# Editing a minibinder against the tail terminator of Terapinvirus

Target sequence: MTEAVVDIEFPMELSNELLDSILVTAFDGDVGGSNYWLAGAEVSIDRKDTGGPYSYTRWVAVDIKYTDSGSEEPEDEDDELHEFRLDAEAIARGLRTVIKRKREDGKPSDRAKHVLEALVTNDGGMIDADDADLIVQYAVFGKAVFG

Starting binder sequence: SIGERLNKILEKVNNSDGDSKQIIKLKEVLFMMLYKLGIKTKKAKKNEDSEDQKEILEVLFEWLTDKIKEKVKDKDLAEELIEVIKEEMEEILQ

Here is the predicted structure of the unmutated complex.
């Protein structure tokens, strides 16, 4: 029986740190990458105050509202308002969907490899506003709808 | 077995004459891949999770190949590592 002895600090699972980085990049402030198609966003925060350097505040989910048209308010009676909760499971699904994107020749896209690298190295700094928006749209719609 | 083939890749990387930060990072990623593949293969070898793992592994191997070509200055070593990865990838995907 052969056993791989492993101290894995880089699982392919979505870390709380990367989740926070993606949600912040997508929704924080005027420059959030997804804000242009939202009607609203409400952030859920996990906060632990240890009174010292181990305290943290991190985003754990965002409840978004969006219209069919991508406007801030319904443009008419047929422009419905939808709600969606972007939590860890939703963002993980969006990440996997982006990573599986293929070029026409069947090979992984450059964005798929870029997002994979961010995931396996746990480096949220690699995820820019456009990346975060794509991850969010894939989590919500299974494809890019806006932009 | 899949585990044995991936260990061959790790042994080749460990035996490489590379001590750059990028070689160390490649070793860490390969080690993570071995661990995660072994765990996921045991849990999902009878369902769709196994196919999803294969698709993600293809992206990972393409990324590894790109990084080896980019960061490994010894072209003969780079070709050897890429060939080992290709052989083990083909065995995993059968």
């Amino acid at each position: 029986m052969t056993e791989a002895v492993v101290d894995i600090e880089f699982p392919m699972e979505l870390s709380n740190e990367l989740l926070d980085s993606i949600l912040v990049t997508a929704f924080d402030g005027d420059v959030g990458g997804s804000n242009y198609w939202l009607a609203g966003a409400e952030v859920s925060i996990d906060r632990k105050d240890t009174g010292g350097p181990y305290s943290y505040t991190r985003w754990v989910a965002v409840d978004i509202k969006y219209t069919d048209s991508g406007s801030e308010e319904p443009e008419d009676e047929d422009d419905e308002l939808h709600e969606f909760r972007l939590d860890a499971e939703a963002i993980a699904r969006g990440l996997r969907t982006v990573i599986k994107r293929k070029r026409e020749d069947g090979k992984p896209s450059d964005r798929a490899k870029h997002v994979l690298e961010a995931l396996v190295t746990n480096d949220g700094g690699m995820i820019d506003a456009d990346d975060a928006d794509l991850i969010v749209q894939y989590a919500v719609f299974g494809k890019a709808v806006f932009g | 077995s899949i585990g044995e083939r991936l260990n061959k890749i790790l042994e080749k990387v460990n035996n490489s004459d590379g001590d750059s930060k990028q070689i160390i990072k490649l070793k860490e990623v390969l080690f993570m891949m071995l661990y995660k593949l072994g765990i996921k293969t045991k849990k999902a070898k009878k369902n769709e999770d196994s196919e999803d793992q294969k698709e993600i592994l293809e992206v990972l191997f393409e990324w590894l190949t790109d990084k080896i070509k980019e960061k490994v200055k010894d072209k003969d070593l780079a070709e050897e590592l890429i060939e080992v990865i290709k052989e083990e990838m083909e065995e995993i995907l059968q």

Every structure and binding effect described here was predicted by computation, and none was measured.

## 1. M32W and K40L

M32, in the binder's second helix, rested against target P11, while the loop residue K40 had no lasting contact. Predicted binding with M32W and K40L held about level, so the starting design remained the current lead.

The binder settled in a different position, with W32 reaching target M12 as well as P11 and L40 still unengaged. The larger ring found more hydrophobic surface, but the pair brought no evident benefit.

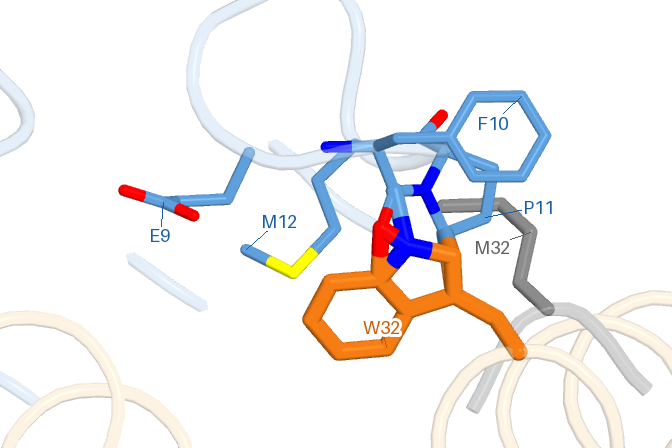
M32W near target F10, P11 and M12, with the old binder overlaid on the new pose; close-ups show old side chains in gray, new ones in orange and target residues in blue. Throughout, dashed lines are the polar contacts of just the one model drawn; the discussion ignores those that don't recur across predictions.

## 2. M32Y, D52A, E58W and K67D

Besides M32, this variant changed the binder's third helix, where D52, E58 and K67 formed salt bridges with target K100, K102 and E117, respectively. In the variant, predicted recognition of the target was poorer, and the edits were dropped.

No reliable bound arrangement emerged. D52A and E58W removed acids that faced lysines, and K67D put an acid opposite a glutamate, so lost charge complementarity was a plausible cause.

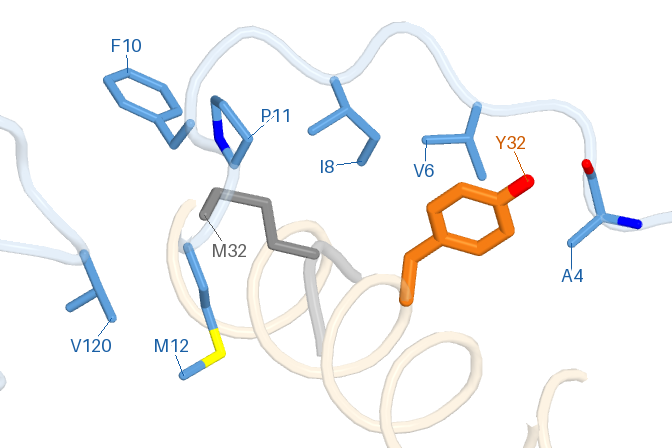
M32Y near target F10, P11 and M12, with the variant overlaid on the earlier pose.

## 3. E58A, L60V and W63R

In the binder's third helix, E58 paired with target K102, L60 touched target L116, and W63 covered target L116 and E117, hydrogen-bonding to the latter. Against the current lead, the variant lost on predicted affinity and was set aside.

Its placement on the target was uncertain. Arginine could in principle have paired with E117, but it would replace an aromatic face poorly. The shorter valine and the missing acid may also have contributed.

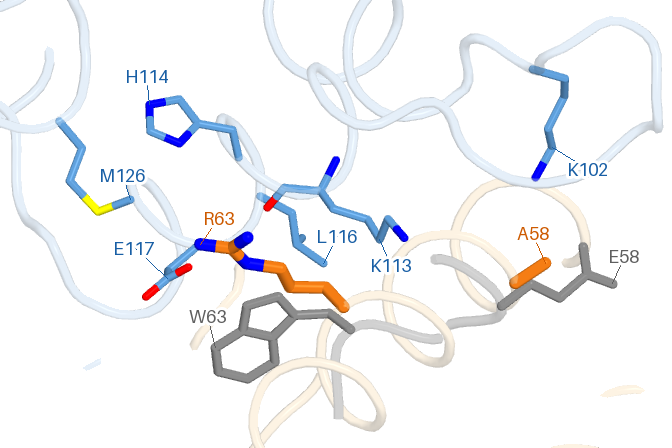
W63R and E58A near target K102, L116 and E117, with the variant overlaid on the earlier pose.

## 4. M32S, Y35F and L60G

Binder M32 and L60 lay against target P11 and L116, whereas Y35, in the second helix, made no regular contact. Introducing M32S, Y35F and L60G kept the predicted affinity about the same, and the lead was unchanged.

The binder moved, leaving S32 grazing target V120, G60 grazing target L116 and F35 free. Binder E62 lost its salt bridge to target K113, but binder M33, K36 and L37 gained contacts with target L116, the V120 backbone and M12, respectively. These may have compensated for the trimmed side chains.

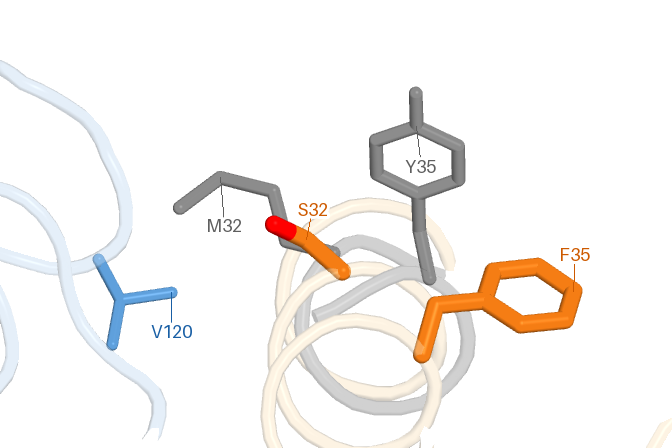
M32S and Y35F with target V120, the old binder overlaid on the new pose.

## 5. F31W, V59Q and L60F

Binder V59 sat among target I99, P108, A112, K113 and L116, with its neighbor L60 also on L116. F31, in the second helix, had no steady partner. With the binder modified through F31W, V59Q and L60F, its predicted affinity fell, and the variant was discarded.

No dependable complex was obtained. A polar glutamine probably suited the largely hydrophobic site of V59 badly, although either enlarged aromatic residue could have shared the blame.

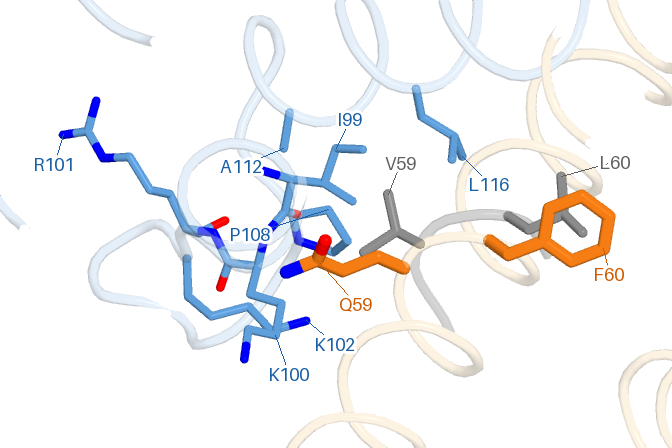
V59Q and L60F near target I99, P108, A112 and L116, with the variant overlaid on the earlier pose.

## 6. I2T, F31Y and D49E

Binder I2, F31 and D49, in the first, second and third helices, all lacked persistent target contacts. Predicted binding under I2T, F31Y and D49E was greatly improved, and this variant became the current lead.

T2 only brushed target V120, Y31 stayed free, and E49 approached the like-charged target E9, none of which explained the gain. However, the binder had repositioned: its Y35 now met target E13, and its K36 formed a backbone-to-backbone hydrogen bond with E13 while leaning on target V120. The benefit may have come from this fuller use of the second helix.

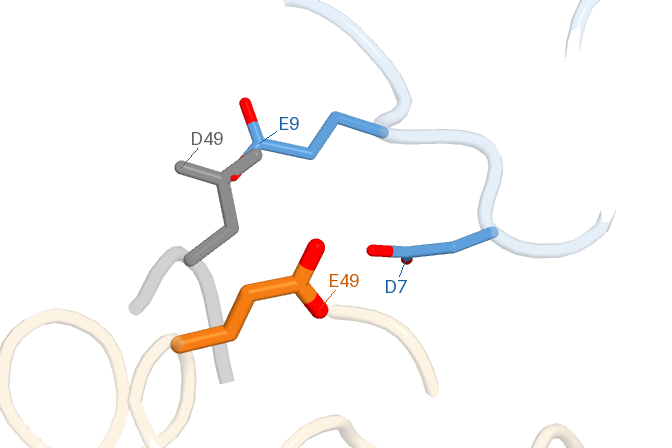
D49E near target D7 and E9, with the old binder overlaid on the new pose.

## 7. K40H, K46R, E62R and K67M

In the binder's loop, K40 now touched target E9, while K46 had no partner. Binder E62 met target P108 and paired with target K113, and binder K67 paired with target E117. Predicted binding with these edits worsened sharply, and none was kept.

The variant could not be placed with confidence. E62R set a positive charge against K113, and K67M removed the charge opposite E117, which together likely undermined that end of the third helix.

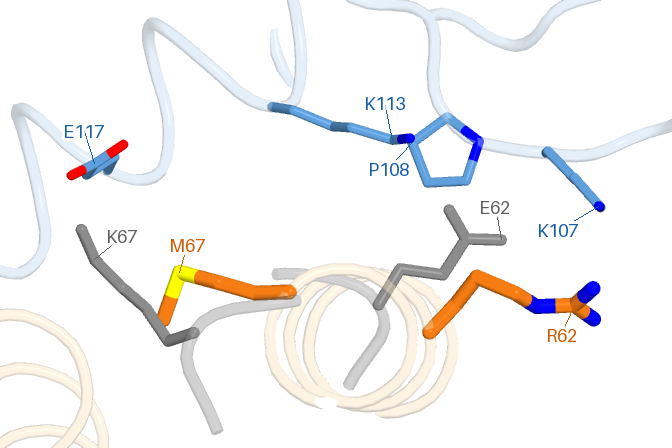
E62R and K67M near target P108, K113 and E117.

## 8. D19I, Q22E, E49D and W63Y

Binder D19, in a loop, and Q22, in the second helix, made no sustained contacts, and E49 lay near target E9. Binder W63 spanned target L116, E117, V120 and T121, with a hydrogen bond to E117. In this variant, predicted recognition was far poorer, so the lead stood.

Y63 retained only E117, hydrogen bond included, and the other new residues were unengaged. The binder slid, gaining contacts with target F10 and a salt bridge to target K100, but its Y35 and K36 lost their hold on target E13 and V120. Reversing D49E may have helped undo the earlier repositioning, though no edit was isolated.

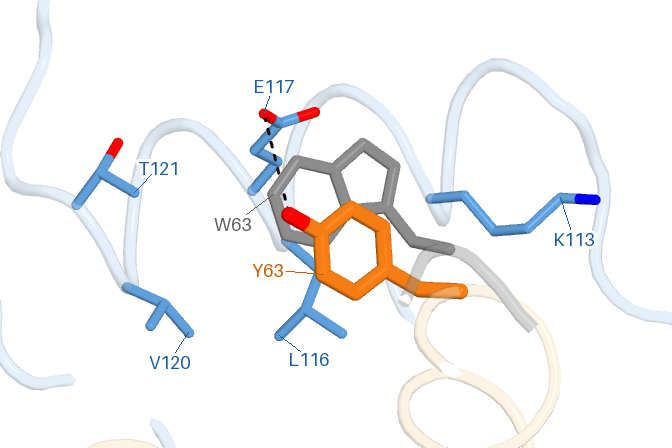
W63Y near target L116, E117, V120 and T121.

## 9. M33Q, L37K, E58K and D66F

In the binder's second helix, M33 touched target V120, and L37 lay across target L116, L119 and V120. In the third, E58 met target K102 and P108, and D66 paired with target K113. The variant lost heavily to the current lead on predicted affinity and was rejected.

No trustworthy binding mode appeared. Polar side chains had been placed against a hydrophobic patch while acids facing lysines were removed, and either change could have been costly.

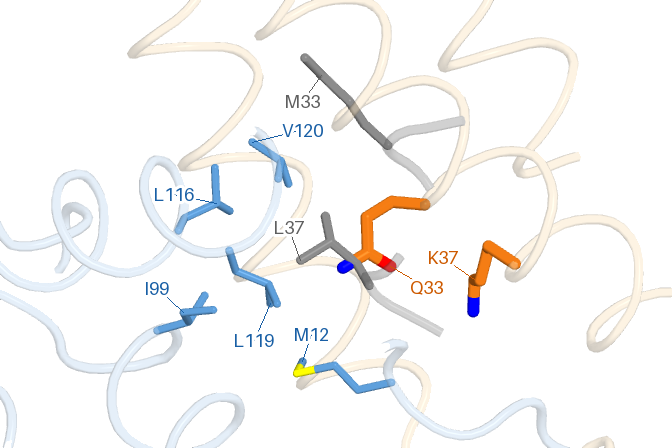
L37K and M33Q near target L116, L119 and V120, with the variant overlaid on the earlier pose.

## 10. Q53H and W63Y

Binder Q53, in the third helix, had no stable contact, while W63 still stretched from target L116 to T121. Introducing Q53H and W63Y left the predicted affinity roughly where it was, and the lead stayed.

H53 remained free, Y63 lay against target L116 and E117 without the hydrogen bond, and binder K40 picked up target F10. The smaller ring could evidently serve here, so W63Y alone was an unlikely explanation for variant 8.

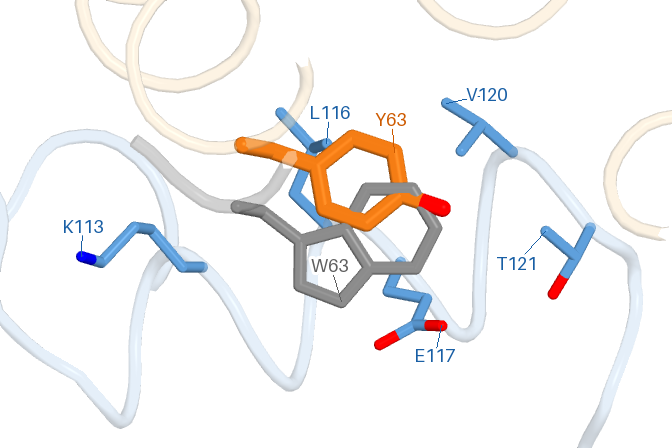
W63Y beside target K113, L116 and E117.

## 11. A44N, Q53H, E62S and T65S

Binder E62 touched target P108 and formed a salt bridge with target K113. The loop residue A44 and the third-helix residues Q53 and T65 had no regular partners. Through these edits, the binder's predicted affinity rose, and the variant became the current lead.

S62 hydrogen-bonded to target K113, which binder W63 now also touched, while the other new residues stayed unengaged. A small polar side chain may have let the lysine settle against the ring, but the credit belonged to the set.

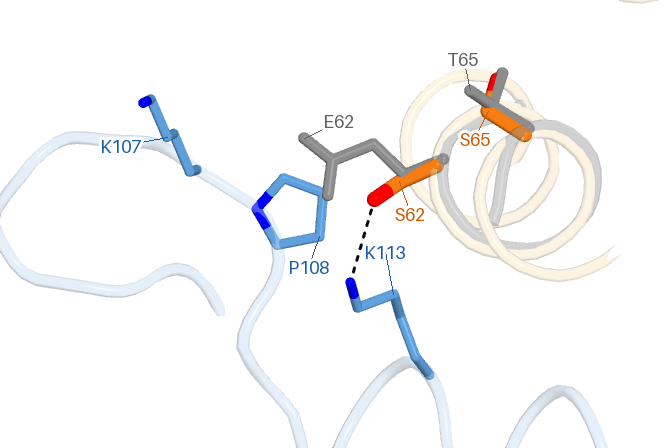
E62S and T65S near target K107, P108 and K113.

## 12. S20E and W63Y

Binder S20, at the start of the second helix, had no lasting contact. W63 covered target K113, L116, E117, V120 and T121 and hydrogen-bonded to E117. Predicted binding under S20E and W63Y was severely impaired, and the pair was dropped.

The complex could not be modelled reliably, and the old contacts offered no clear explanation. Since tyrosine had been tolerated in variant 10, S20E or the changed background may have been responsible.

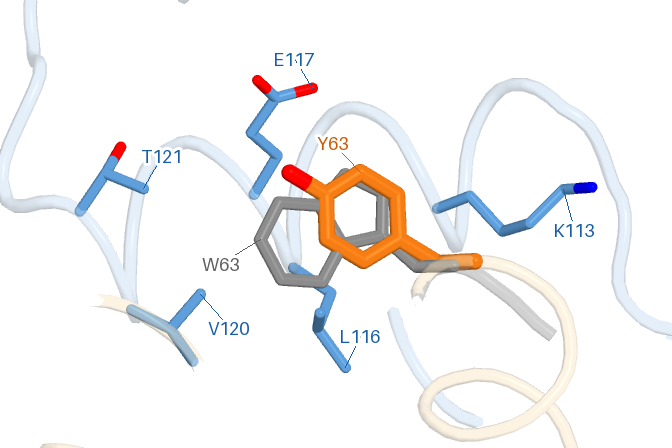
W63Y near target K113, L116 and E117, with the variant overlaid on the earlier pose.

## 13. K36N and E55W

Binder K36 held target E13 through its backbone and target V120 through packing, while E55, in the third helix, leaned on target K100. Predicted binding with K36N and E55W worsened greatly, leaving the lead in place.

W55 hydrogen-bonded to the backbone of target I99 and spread over target K100, K102, K107 and P108. But the binder was displaced: N36 merely skimmed target F10, binder L37 lost target R96 and L119, and binder D52 lost its salt bridge to R96. The ring's local gains apparently could not offset those losses.

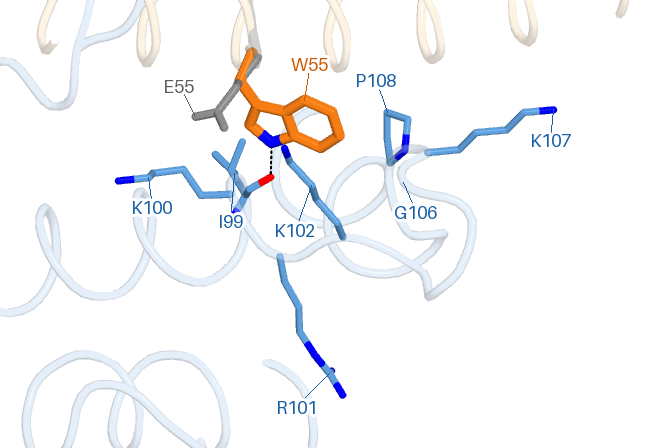
E55W near target I99, K100, K102, K107 and P108.

## 14. Y35K and L77K

Binder Y35 rested on target E13, and L77, in the fourth helix, had no steady contact. In the Y35K and L77K variant, predicted recognition was better, and it became the current lead.

K35 made only slight contact with E13, and K77 stayed unengaged. A lysine near this acidic target loop may have offered favorable electrostatics, but the contacts did not establish the cause.

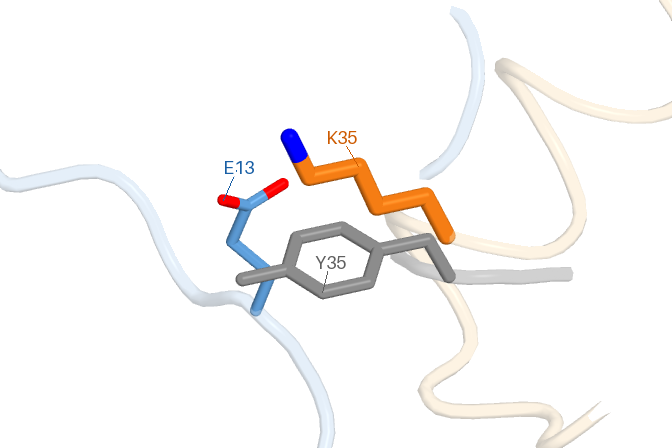
Y35K near target E13.

## 15. L37G and E49D

Binder L37 covered target L116, L119 and V120, while E49 at this stage had no consistent partner. Against the current lead, the variant lost badly on predicted affinity and was not retained.

G37 scarcely reached target M12, L119 and V120, and D49 was free. As the binder shifted, its K36 lost the backbone bond to target E13 and its I56 left target K100. Glycine probably removed a hydrophobic anchor and loosened the helix, although E49D had also accompanied loss of that backbone bond in variant 8.

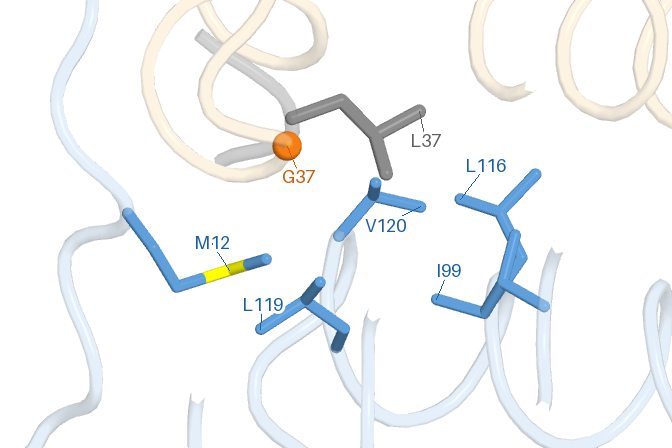
L37G near target M12, L116, L119 and V120.

## 16. G3R and V59W

Binder G3, in the first helix, lightly touched target T121, and V59 occupied its site between target I99, P108, A112, K113 and L116. Introducing G3R and V59W lowered the predicted affinity steeply, so both were discarded.

R3 formed salt bridges with target E117 and D123 and a hydrogen bond with target T121. W59, however, left I99, P108 and A112 for target E117 and V120, and the relocated binder lost its bonds to target E13 and R96. Tryptophan was probably too large for the valine's site.

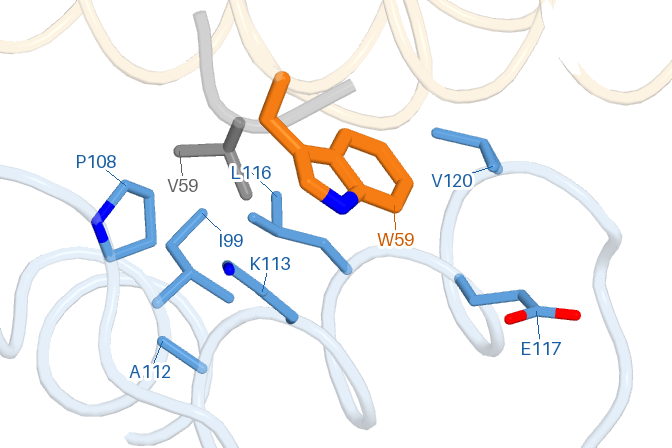
V59W near target I99, A112, K113, L116, E117 and V120.

## 17. N47P and W63Y

Binder N47, at the start of the third helix, had no steady partner, and W63 retained its broad contact from target K113 to T121. With N47P and W63Y, the binder's predicted affinity rose, making this variant the current lead.

P47 was unengaged, Y63 touched only target L116 and E117, and binder K40 let go of target F10, so the contacts did not explain the gain. Proline can stabilize the start of a helix, which may have helped. Given its mixed history, tyrosine seemed acceptable rather than advantageous in itself.

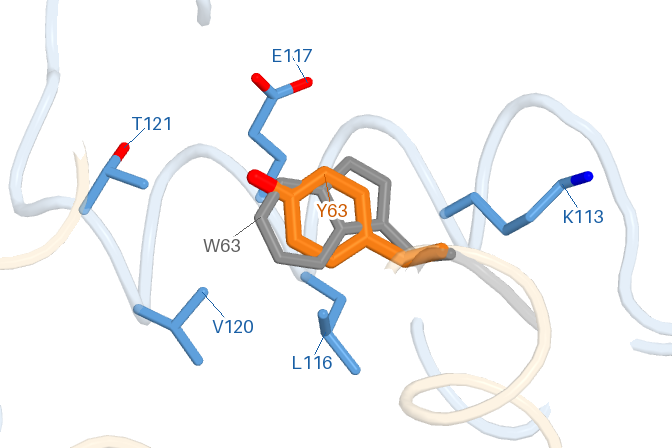
W63Y alongside target L116, E117 and V120.

## 18. I39E, E55A and L60E

Binder I39, in a loop, grazed target R96, while E55 and L60 lay against target K100 and L116. Predicted binding under I39E, E55A and L60E was strongly impaired, and the lead was retained.

E39 gained a salt bridge to R96 and A55 still touched K100, but E60 hardly reached L116. Despite small gains elsewhere, binder K35 lost the salt bridge it by then made with target E13, and binder L37 left target V120. Because glycine had been tolerated at position 60 in variant 4, a charge beside L116 was a likelier problem than the loss of leucine.

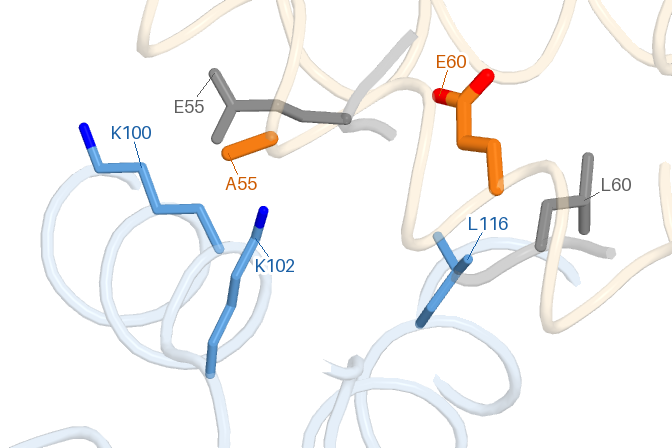
E55A and L60E near target K100, K102 and L116.

## The best design and what the target wants

Variant 17 was the best overall, with a confidently modelled interface and far better predicted binding than the start. It carried I2T, F31Y, Y35K, A44N, N47P, D49E, Q53H, E62S, W63Y, T65S and L77K.

Final binder sequence: STGERLNKILEKVNNSDGDSKQIIKLKEVLYMMLKKLGIKTKKNKKPEESEDHKEILEVLFSYLSDKIKEKVKDKDKAEELIEVIKEEMEEILQ

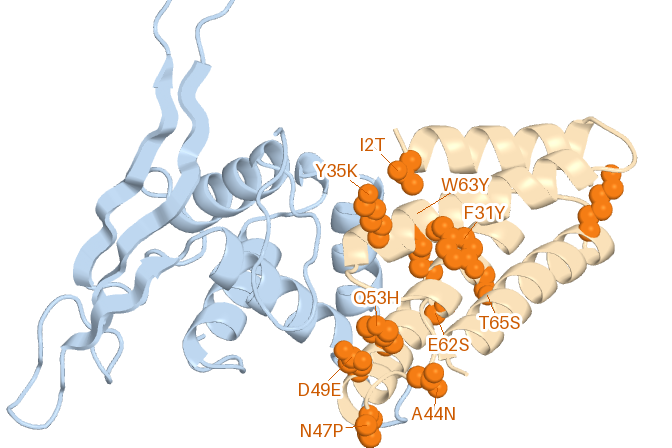
The final complex, with the target in pale blue, the binder in pale orange and side chains that differ from the start as orange spheres.

The predictions favored a hydrophobic center: compact V59 in the site around target I99, A112 and L116, supported by binder I56 and L60, with binder M33 and L37 covering target V120 and L116. Binder position 63 suited an aromatic ring, either tryptophan or tyrosine, over target L116 and E117.

Around that center, they favored complementary charges. Binder D52 faced target R96 and K100, E58 faced target K102, and D66 faced target K113, helped by the small polar S62. Binder K67 and K35 paired with target E117 and E13. The backbones of binder K36 and L37 bonded to target E13 and R96, and binder E49, D52 and H53 rested against target F10.

Because edits always came in groups, individual preferences remain inferences. The predictions argued against bulky or polar residues at binder position 59, glycine or lysine at 37, an acid at 60, and charge reversals at the rim. They also disfavored new local contacts that came at the price of the second helix's hold on the target.